# Editing a nanobody against 8-oxo-dGTP diphosphatase

We start with a 124-residue nanobody that sits against its target, an 8-oxo-dGTP diphosphatase from Planctomycetaceae, mainly through its CDR3 loop. Every structure and binding outcome here is a computed prediction, with nothing measured at the bench.

Here is the target: MQIIGISLVEHENCYVVGIRPEGAVLAGFAEFPGGKQLLPESTSETAVRECREETGLQVEALRLLHQEQFTYEHGEVLLDFWQCKLVDGQSPDSLQAPWKWIPRNELDSYSFPPANAVVLEQIRISTPVD

And here is the starting binder: QVQLVESGGGLVQPGGSLRLSCAASGFTFSSYIMGWFRQDPGKEREFVAALGSSGGLTAYADSVKGRFTISRDNAKNTLYLQMNNPKPEDTAVYYCARLMPYLIRKGQIEADYWGQGTQVTVSS

Predicted structure:
Amino acid sequence: MQIIGISLVEHENCYVVGIRPEGAVLAGFAEFPGGKQLLPESTSETAVRECREETGLQVEALRLLHQEQFTYEHGEVLLDFWQCKLVDGQSPDSLQAPWKWIPRNELDSYSFPPANAVVLEQIRISTPVD
Amino acid sequence: QVQLVESGGGLVQPGGSLRLSCAASGFTFSSYIMGWFRQDPGKEREFVAALGSSGGLTAYADSVKGRFTISRDNAKNTLYLQMNNPKPEDTAVYYCARLMPYLIRKGQIEADYWGQGTQVTVSS
């Protein structure tokens, strides 16, 4: 079983989102930071580590938003989606290209993979932080 | 049961054209990202093209851009690959794939179901 940790990093009603660049496989699709678990870490530690490695941001995992499992011909994949926030003292401006802060009300204009649908719906119906 | 059945392969001359089809069944076709991959004997499968669930967002390997067009007919549960101006290096077994419903930056693109493949041979 392959286990994936994904971070939904929120700050002032914006989320960290990447758009896959031209020349990449599935260029133009949107994604959240994340990657494969490296044992012995937990999936919350995976989400935090991958966020730092990919975006430069140091974050804290707050809660598990959603877990989803997929079976493919020769294996299984588990996805853990973690709500995250910036650690105290981390500047949101330290976000590294090509990652961007996208307002929550603009997330529906992007093409995310189907597995993101549940967390995107949770964001859509949640109360904005003001 | 998810099934993907490719058809339309065969022998084609350079400068000609060929259209591959993939009949899908056993799942809600319109909800999935679909793709084409190809494989030479003794090599790994390589990405050719992908198409978003609504048909608007496309991605192509650099080697086929401007020559191949991916499309889908969600009413017929069918994915297509139009191969124009094929070259000898396009000779391969072509596979229809239903892509995994997630993306990660450092992961390989994975399919959760594959077709049996259809041979395309471009003579030179």

Numbering runs sequentially along each chain, without an antibody scheme. The binder's Ala50, Ala59, Leu99, Leu103 and Ile109 gather around target Leu26, while its Ile33 and Leu57 meet target Phe29. Binder Pro101 makes a backbone hydrogen bond with target Ala115, and binder Lys65, Arg105 and Lys106 form salt bridges with target glutamates.

Each round edits the best binder so far, which I'll call the baseline.

## Leu99→Phe and Tyr102→Glu

In CDR3, Leu99 rests on target Leu26, and Tyr102 on target Val77 and Leu79. Here's the takeaway for swapping in phenylalanine and glutamate: predicted binding deteriorates sharply. No reliable pose emerges. Crowding at 99 or a charge against hydrophobic side chains could be responsible, but we can't separate the two.

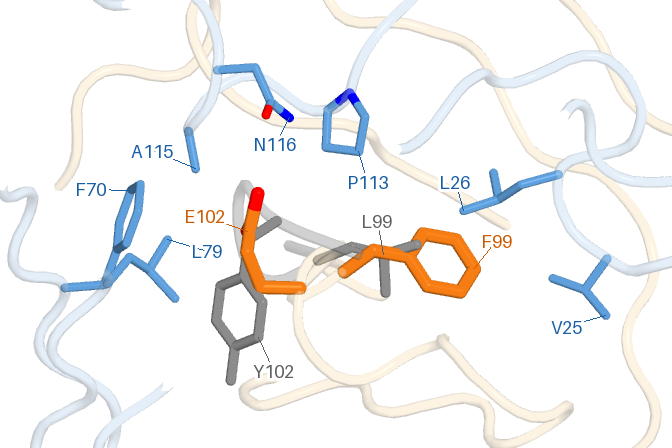
Leu99→Phe and Tyr102→Glu near target Leu26, Phe70 and Leu79, with old side chains gray, new ones orange and target residues blue. Throughout, dashed lines are the polar contacts of just the one model drawn; the description keeps to bonds found in a majority of the models.

## Tyr102→Thr and Ile109→Tyr

Now threonine replaces the ring against target Val77 and Leu79, and tyrosine replaces Ile109, which touches target Val25 and Leu26. The predicted effect on binding, judged against the baseline, is a large reduction. The binder can't be placed with confidence, so contacts can't tell us which edit is to blame.

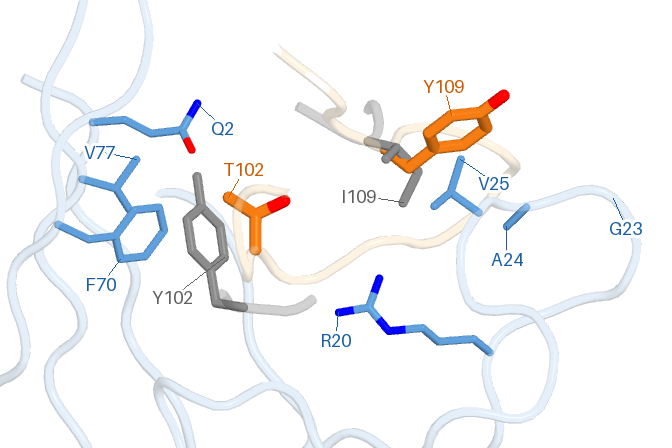
Tyr102→Thr and Ile109→Tyr, with target Val25, Phe70 and Val77.

## Leu57→Ile

Over in CDR2, Leu57 lies against target Gly28, Phe29 and Ser111. If isoleucine is introduced here, binding is expected to stay about the same. It keeps the first two contacts and trades Ser111 for target Leu26, plausibly an even exchange. The starting design remains our baseline.

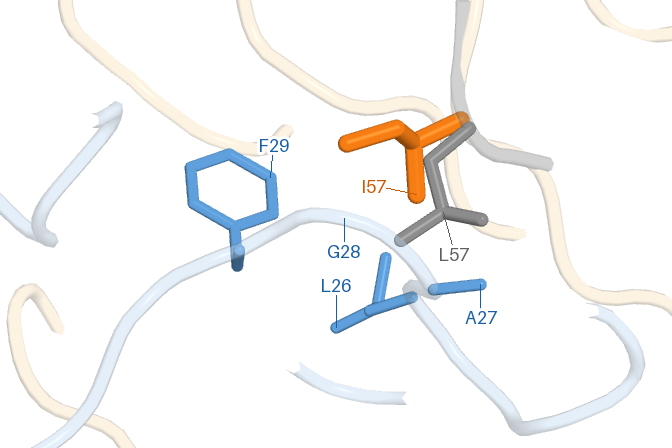
Leu57→Ile beside target Leu26, Gly28 and Phe29, with the old binder laid onto the new pose.

## Leu99→Met and Tyr102→Val

Leu99, on target Leu26, becomes an unbranched methionine, and Tyr102, on target Val77 and Leu79, becomes valine. Carrying both, the binder is predicted to bind better than the baseline, so we keep them.

Met99 still touches Leu26, while Val102 retains only Leu79. Elsewhere, binder Ile33, Ala59 and Tyr113 pick up target Pro113, Ala27 and Tyr72, respectively. Binder Met100 leaves Tyr72, and binder Lys106 loses its salt bridge to target Glu50. The interface seems to resettle, though this round can't credit either edit alone.

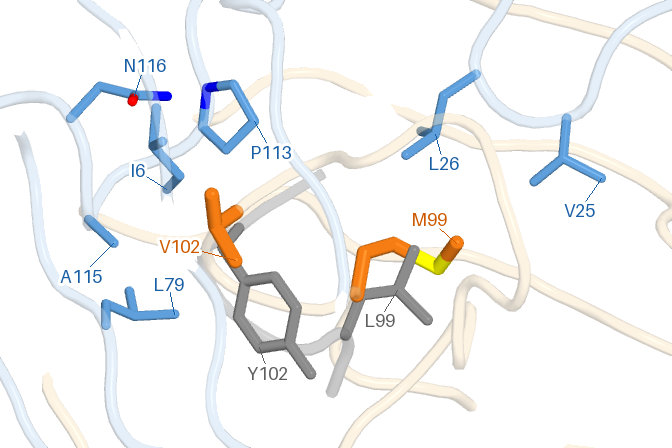
Leu99→Met and Tyr102→Val, with target Leu26, Leu79 and Pro113.

## Val102→Pro

Val102 touches target Leu79, and now it becomes proline. I'd call this a heavy loser for predicted binding. There is no trustworthy pose. Proline restricts the backbone and removes its amide hydrogen, which may distort the loop right beside binder Pro101.

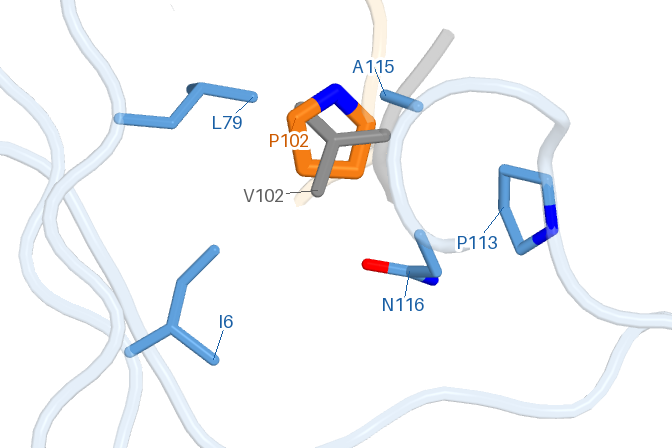
Val102→Pro near target Leu79, Pro113 and Ala115.

## Met99→Leu

Met99, against target Leu26, returns to leucine while Val102 stays. The takeaway: modelled binding deteriorates greatly.

Leu99 finds no consistent partner, and binder Ala59 and Tyr113 lose contacts. The salt bridge to target Glu50 returns and binder Trp114 hydrogen-bonds to target Glu73, without making up the difference. So methionine matters, at least alongside Val102, perhaps because its flexible chain reaches Leu26 more easily.

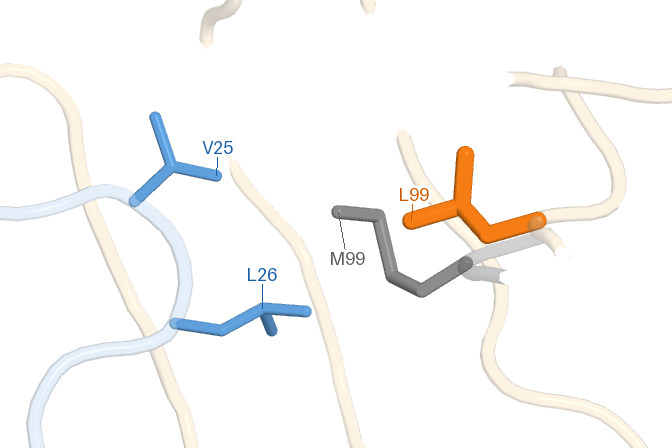
Met99→Leu beside target Val25 and Leu26.

## Tyr113→Trp

At the end of CDR3, binder Tyr113 leans on target Tyr72 and Glu73. The effect of tryptophan on computed binding, judged against the baseline, is neutral. It meets the same residues, suggesting that either aromatic ring serves. We keep tyrosine.

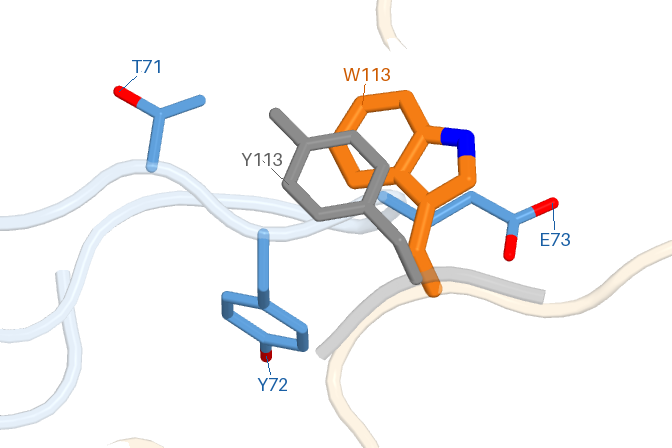
Tyr113→Trp with target Thr71, Tyr72 and Glu73.

## Ile33→Met

In CDR1, Ile33 sits against target Phe29 and Pro113. If methionine goes in, binding is predicted to weaken considerably. Met33 touches target Leu26, Pro113 and Pro114 but gives up Phe29, while binder Leu57 and Ala59 lose target Gly28 and Ala27. The longer chain may nudge CDR2 out of place.

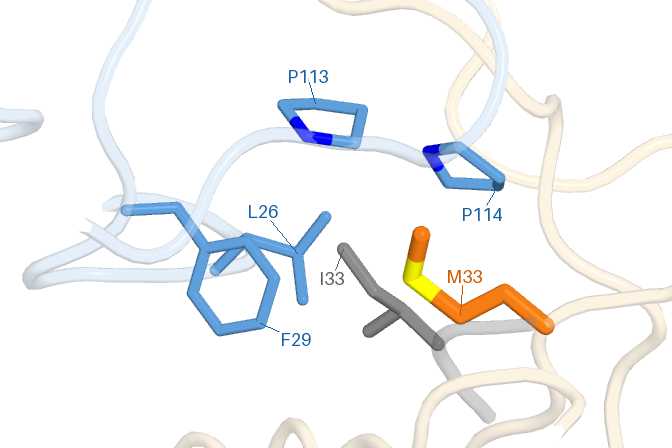
Ile33→Met among target Leu26, Phe29, Pro113 and Pro114.

## Pro101→Phe and Leu103→Tyr

Pro101 nestles against target Phe70, Pro114 and Ala115, and Leu103 against target Arg20, Leu26 and Pro113. Carrying aromatic rings at both positions, the binder is expected to bind far worse than the baseline. Its placement becomes uncertain. Added bulk could be the cause, as could losing the proline shape that supports the hydrogen bond to Ala115.

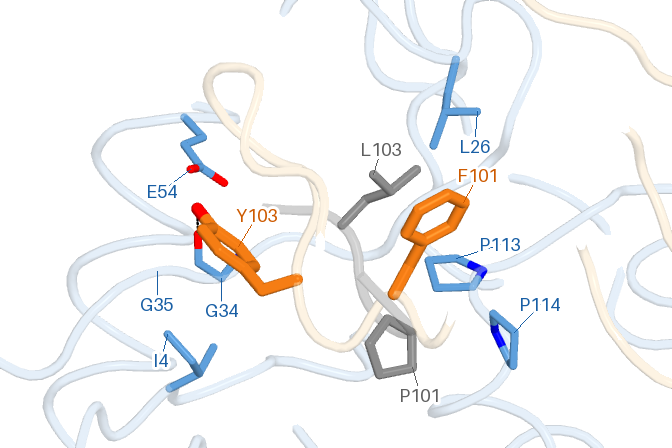
Pro101→Phe and Leu103→Tyr, with target Leu26, Pro113 and Pro114.

## Met100→Gly

In this baseline Met100 contacts target Phe70, and glycine removes its side chain. I'd call that a loser for predicted binding. Gly100 only grazes target Pro113 and Pro114. Lost packing and a floppier loop may both contribute.

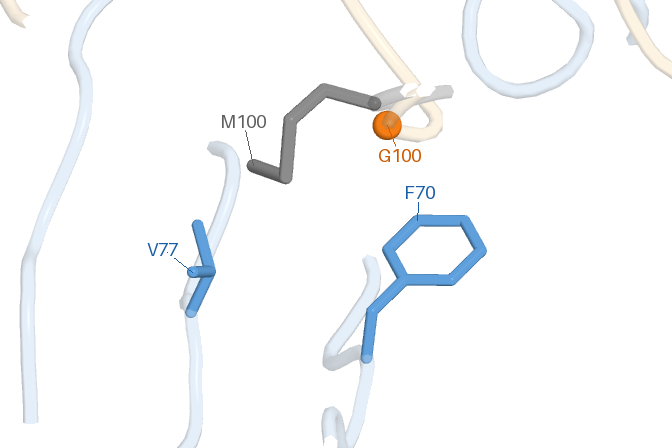
Met100→Gly near target Phe70 and Val77.

## Met100→Thr and Arg105→Phe

Met100, on target Phe70, becomes threonine, and Arg105, against target Glu31, Glu54 and Trp99, becomes phenylalanine. Here's the takeaway for this pair: computed binding deteriorates.

Thr100 just brushes target Pro113, and Phe105 moves to target Ile4. Binder Glu110 gains a salt bridge with target Arg20, while binder Ile104 loses target Gly35. An uncharged ring probably suits the acidic patch less than arginine does, but either edit could carry the cost.

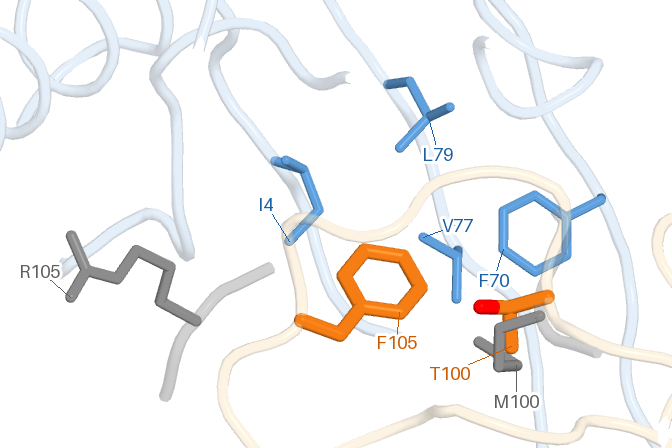
Met100→Thr and Arg105→Phe near target Ile4 and Phe70, with the old binder laid onto the new pose.

## Leu103→Asn

Leu103 spans target Arg20, Leu26 and Pro113, and asparagine is similar in size but polar. Against the baseline, the predicted effect is a steep reduction in binding. Asn103 keeps only Arg20, although binder Ile33 now reaches Leu26. This spot appears to need a nonpolar surface.

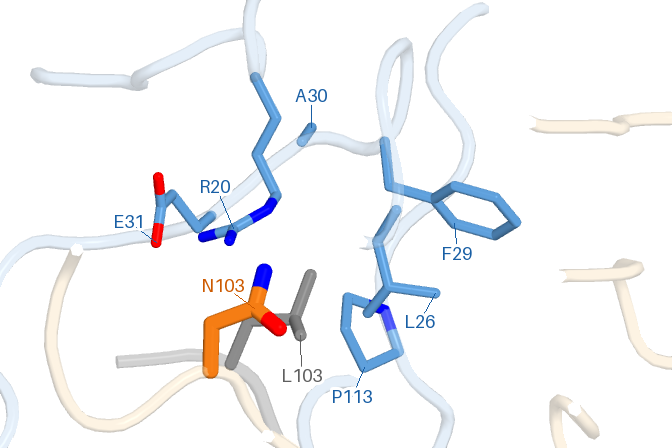
Leu103→Asn with target Arg20, Leu26 and Pro113.

## Ile33→Val

Back to Ile33, on target Phe29 and Pro113. If we trim it by one carbon to valine, binding is expected to weaken sharply. Val33 holds Phe29 but loses Pro113. Methionine does the reverse, so the shape of isoleucine may be what lets it hold both.

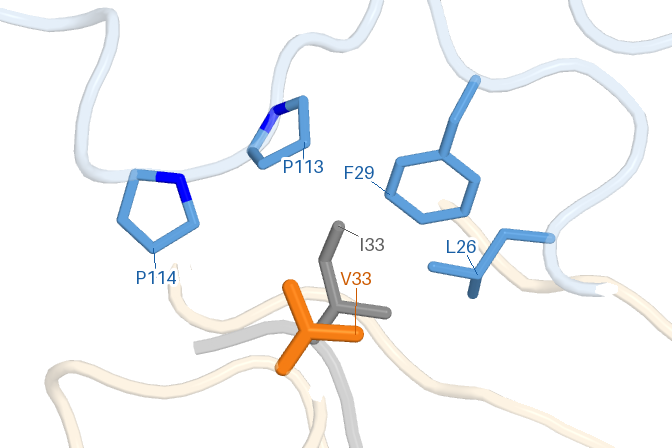
Ile33→Val near target Phe29 and Pro113.

## Met100→Leu

Met100, beside target Phe70, now becomes a branched hydrophobic residue. Carrying leucine, the binder is predicted to bind much worse than the baseline. We get no dependable pose, so contacts don't explain it. Since glycine costs less, awkward branching seems likelier than lost packing alone.

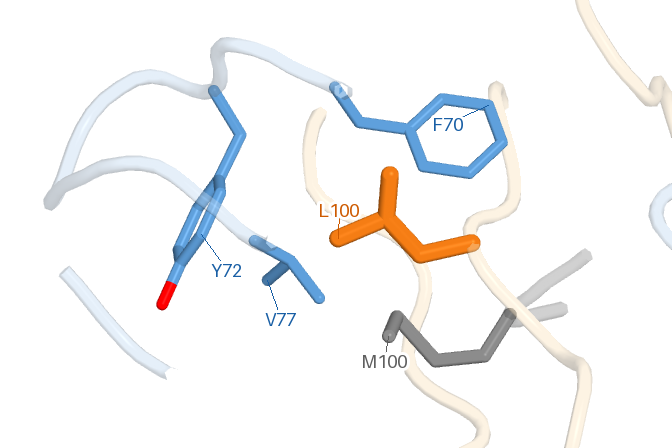
Met100→Leu with target Phe70, Tyr72 and Val77.

## Leu103→Tyr

Here tyrosine alone replaces Leu103, against target Arg20, Leu26 and Pro113. I'd call it a loser for modelled binding. Tyr103 keeps those partners and adds target Phe29 and Glu31, so touching more doesn't guarantee a better fit, and the ring may be crowded. The drop is milder than with Pro101→Phe included, suggesting that edit does harm of its own.

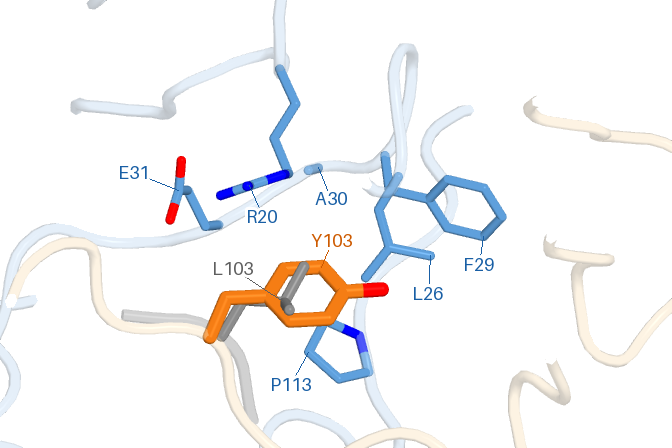
Leu103→Tyr among target Arg20, Leu26, Phe29, Glu31 and Pro113.

## Ile33→Lys

Lysine takes the place of Ile33, against target Phe29 and Pro113. The takeaway is that predicted binding deteriorates badly, with no convincing pose. A long, charged side chain presumably fits poorly between these nonpolar rings.

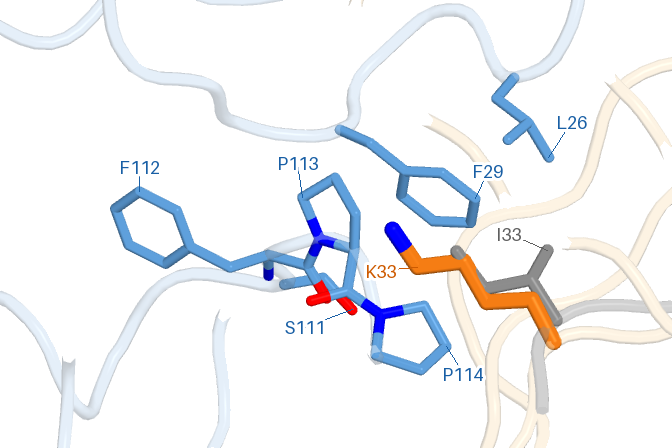
Ile33→Lys near target Phe29, Pro113 and Pro114.

## Leu57→Lys

Lysine now replaces Leu57, which in this baseline touches target Gly28 and Phe29. The effect on predicted binding is an improvement, and this becomes our baseline.

Lys57 keeps both contacts and adds target Ser111, while binder Ile104 gains a backbone hydrogen bond to target Arg20. No new salt bridge appears. Lysine's hydrocarbon stem may do the packing while its charged tip stays in water.

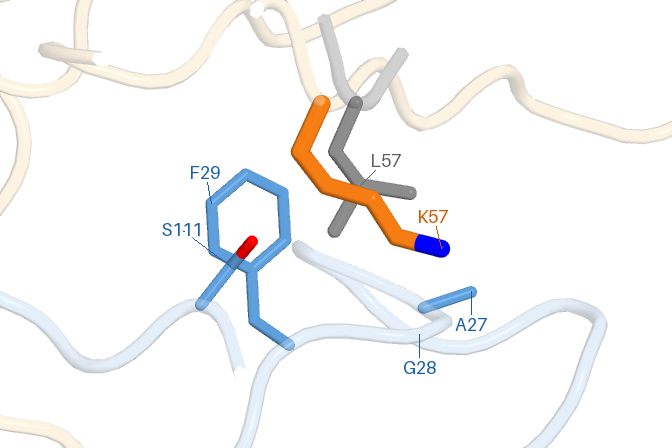
Leu57→Lys beside target Gly28, Phe29 and Ser111.

## Val102→Tyr

Val102 touches only target Leu79. If the original tyrosine is restored, binding is predicted to improve, and we carry it forward.

Tyr102 covers target Phe70, Val77 and Leu79 and hydrogen-bonds to target Gln2. A ring with a polar tip seems well matched to this hydrophobic patch and its polar edge. That also suggests Met99, rather than Val102, drives their earlier joint gain.

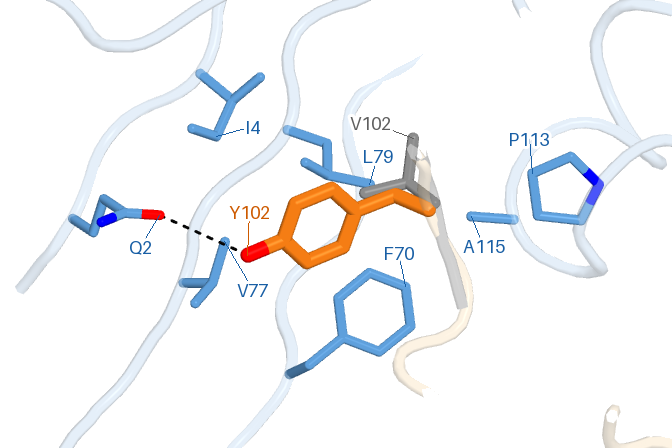
Val102→Tyr with target Gln2, Phe70, Val77 and Leu79.

## Leu57→Lys and Leu99→Met in the whole complex

The best design differs from the start by just these two edits. It is predicted to bind far better, with a confidently modelled interface.

Here is its sequence: QVQLVESGGGLVQPGGSLRLSCAASGFTFSSYIMGWFRQDPGKEREFVAALGSSGGKTAYADSVKGRFTISRDNAKNTLYLQMNNPKPEDTAVYYCARMMPYLIRKGQIEADYWGQGTQVTVSS

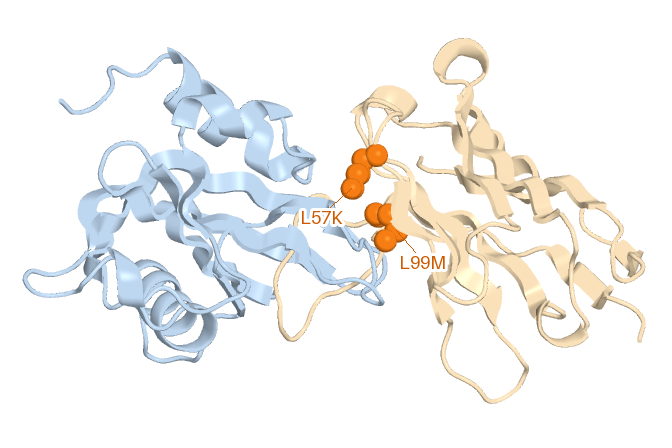
The final complex, with the target pale blue, the binder pale orange, and the side chains from Leu57→Lys and Leu99→Met as orange spheres.

So what does this target want? The predictions favor closely fitted nonpolar side chains around its Leu26, Phe29 and Pro113, supplied by binder Ile33, Met99 and Leu103. They favor binder Tyr102 on the patch around target Leu79, and lysine at binder position 57, where isoleucine is merely tolerated. Either tyrosine or tryptophan serves at binder position 113.

They also support keeping binder Pro101 against target Ala115 and binder Arg105 by the acidic patch, though both are changed only in paired edits. Binder Met100 is worth keeping even without a steady contact in the final model. What they disfavor in the binder is resizing or charging position 33, a small polar or bulky aromatic residue at 103, proline at 102, and glycine or leucine at 100.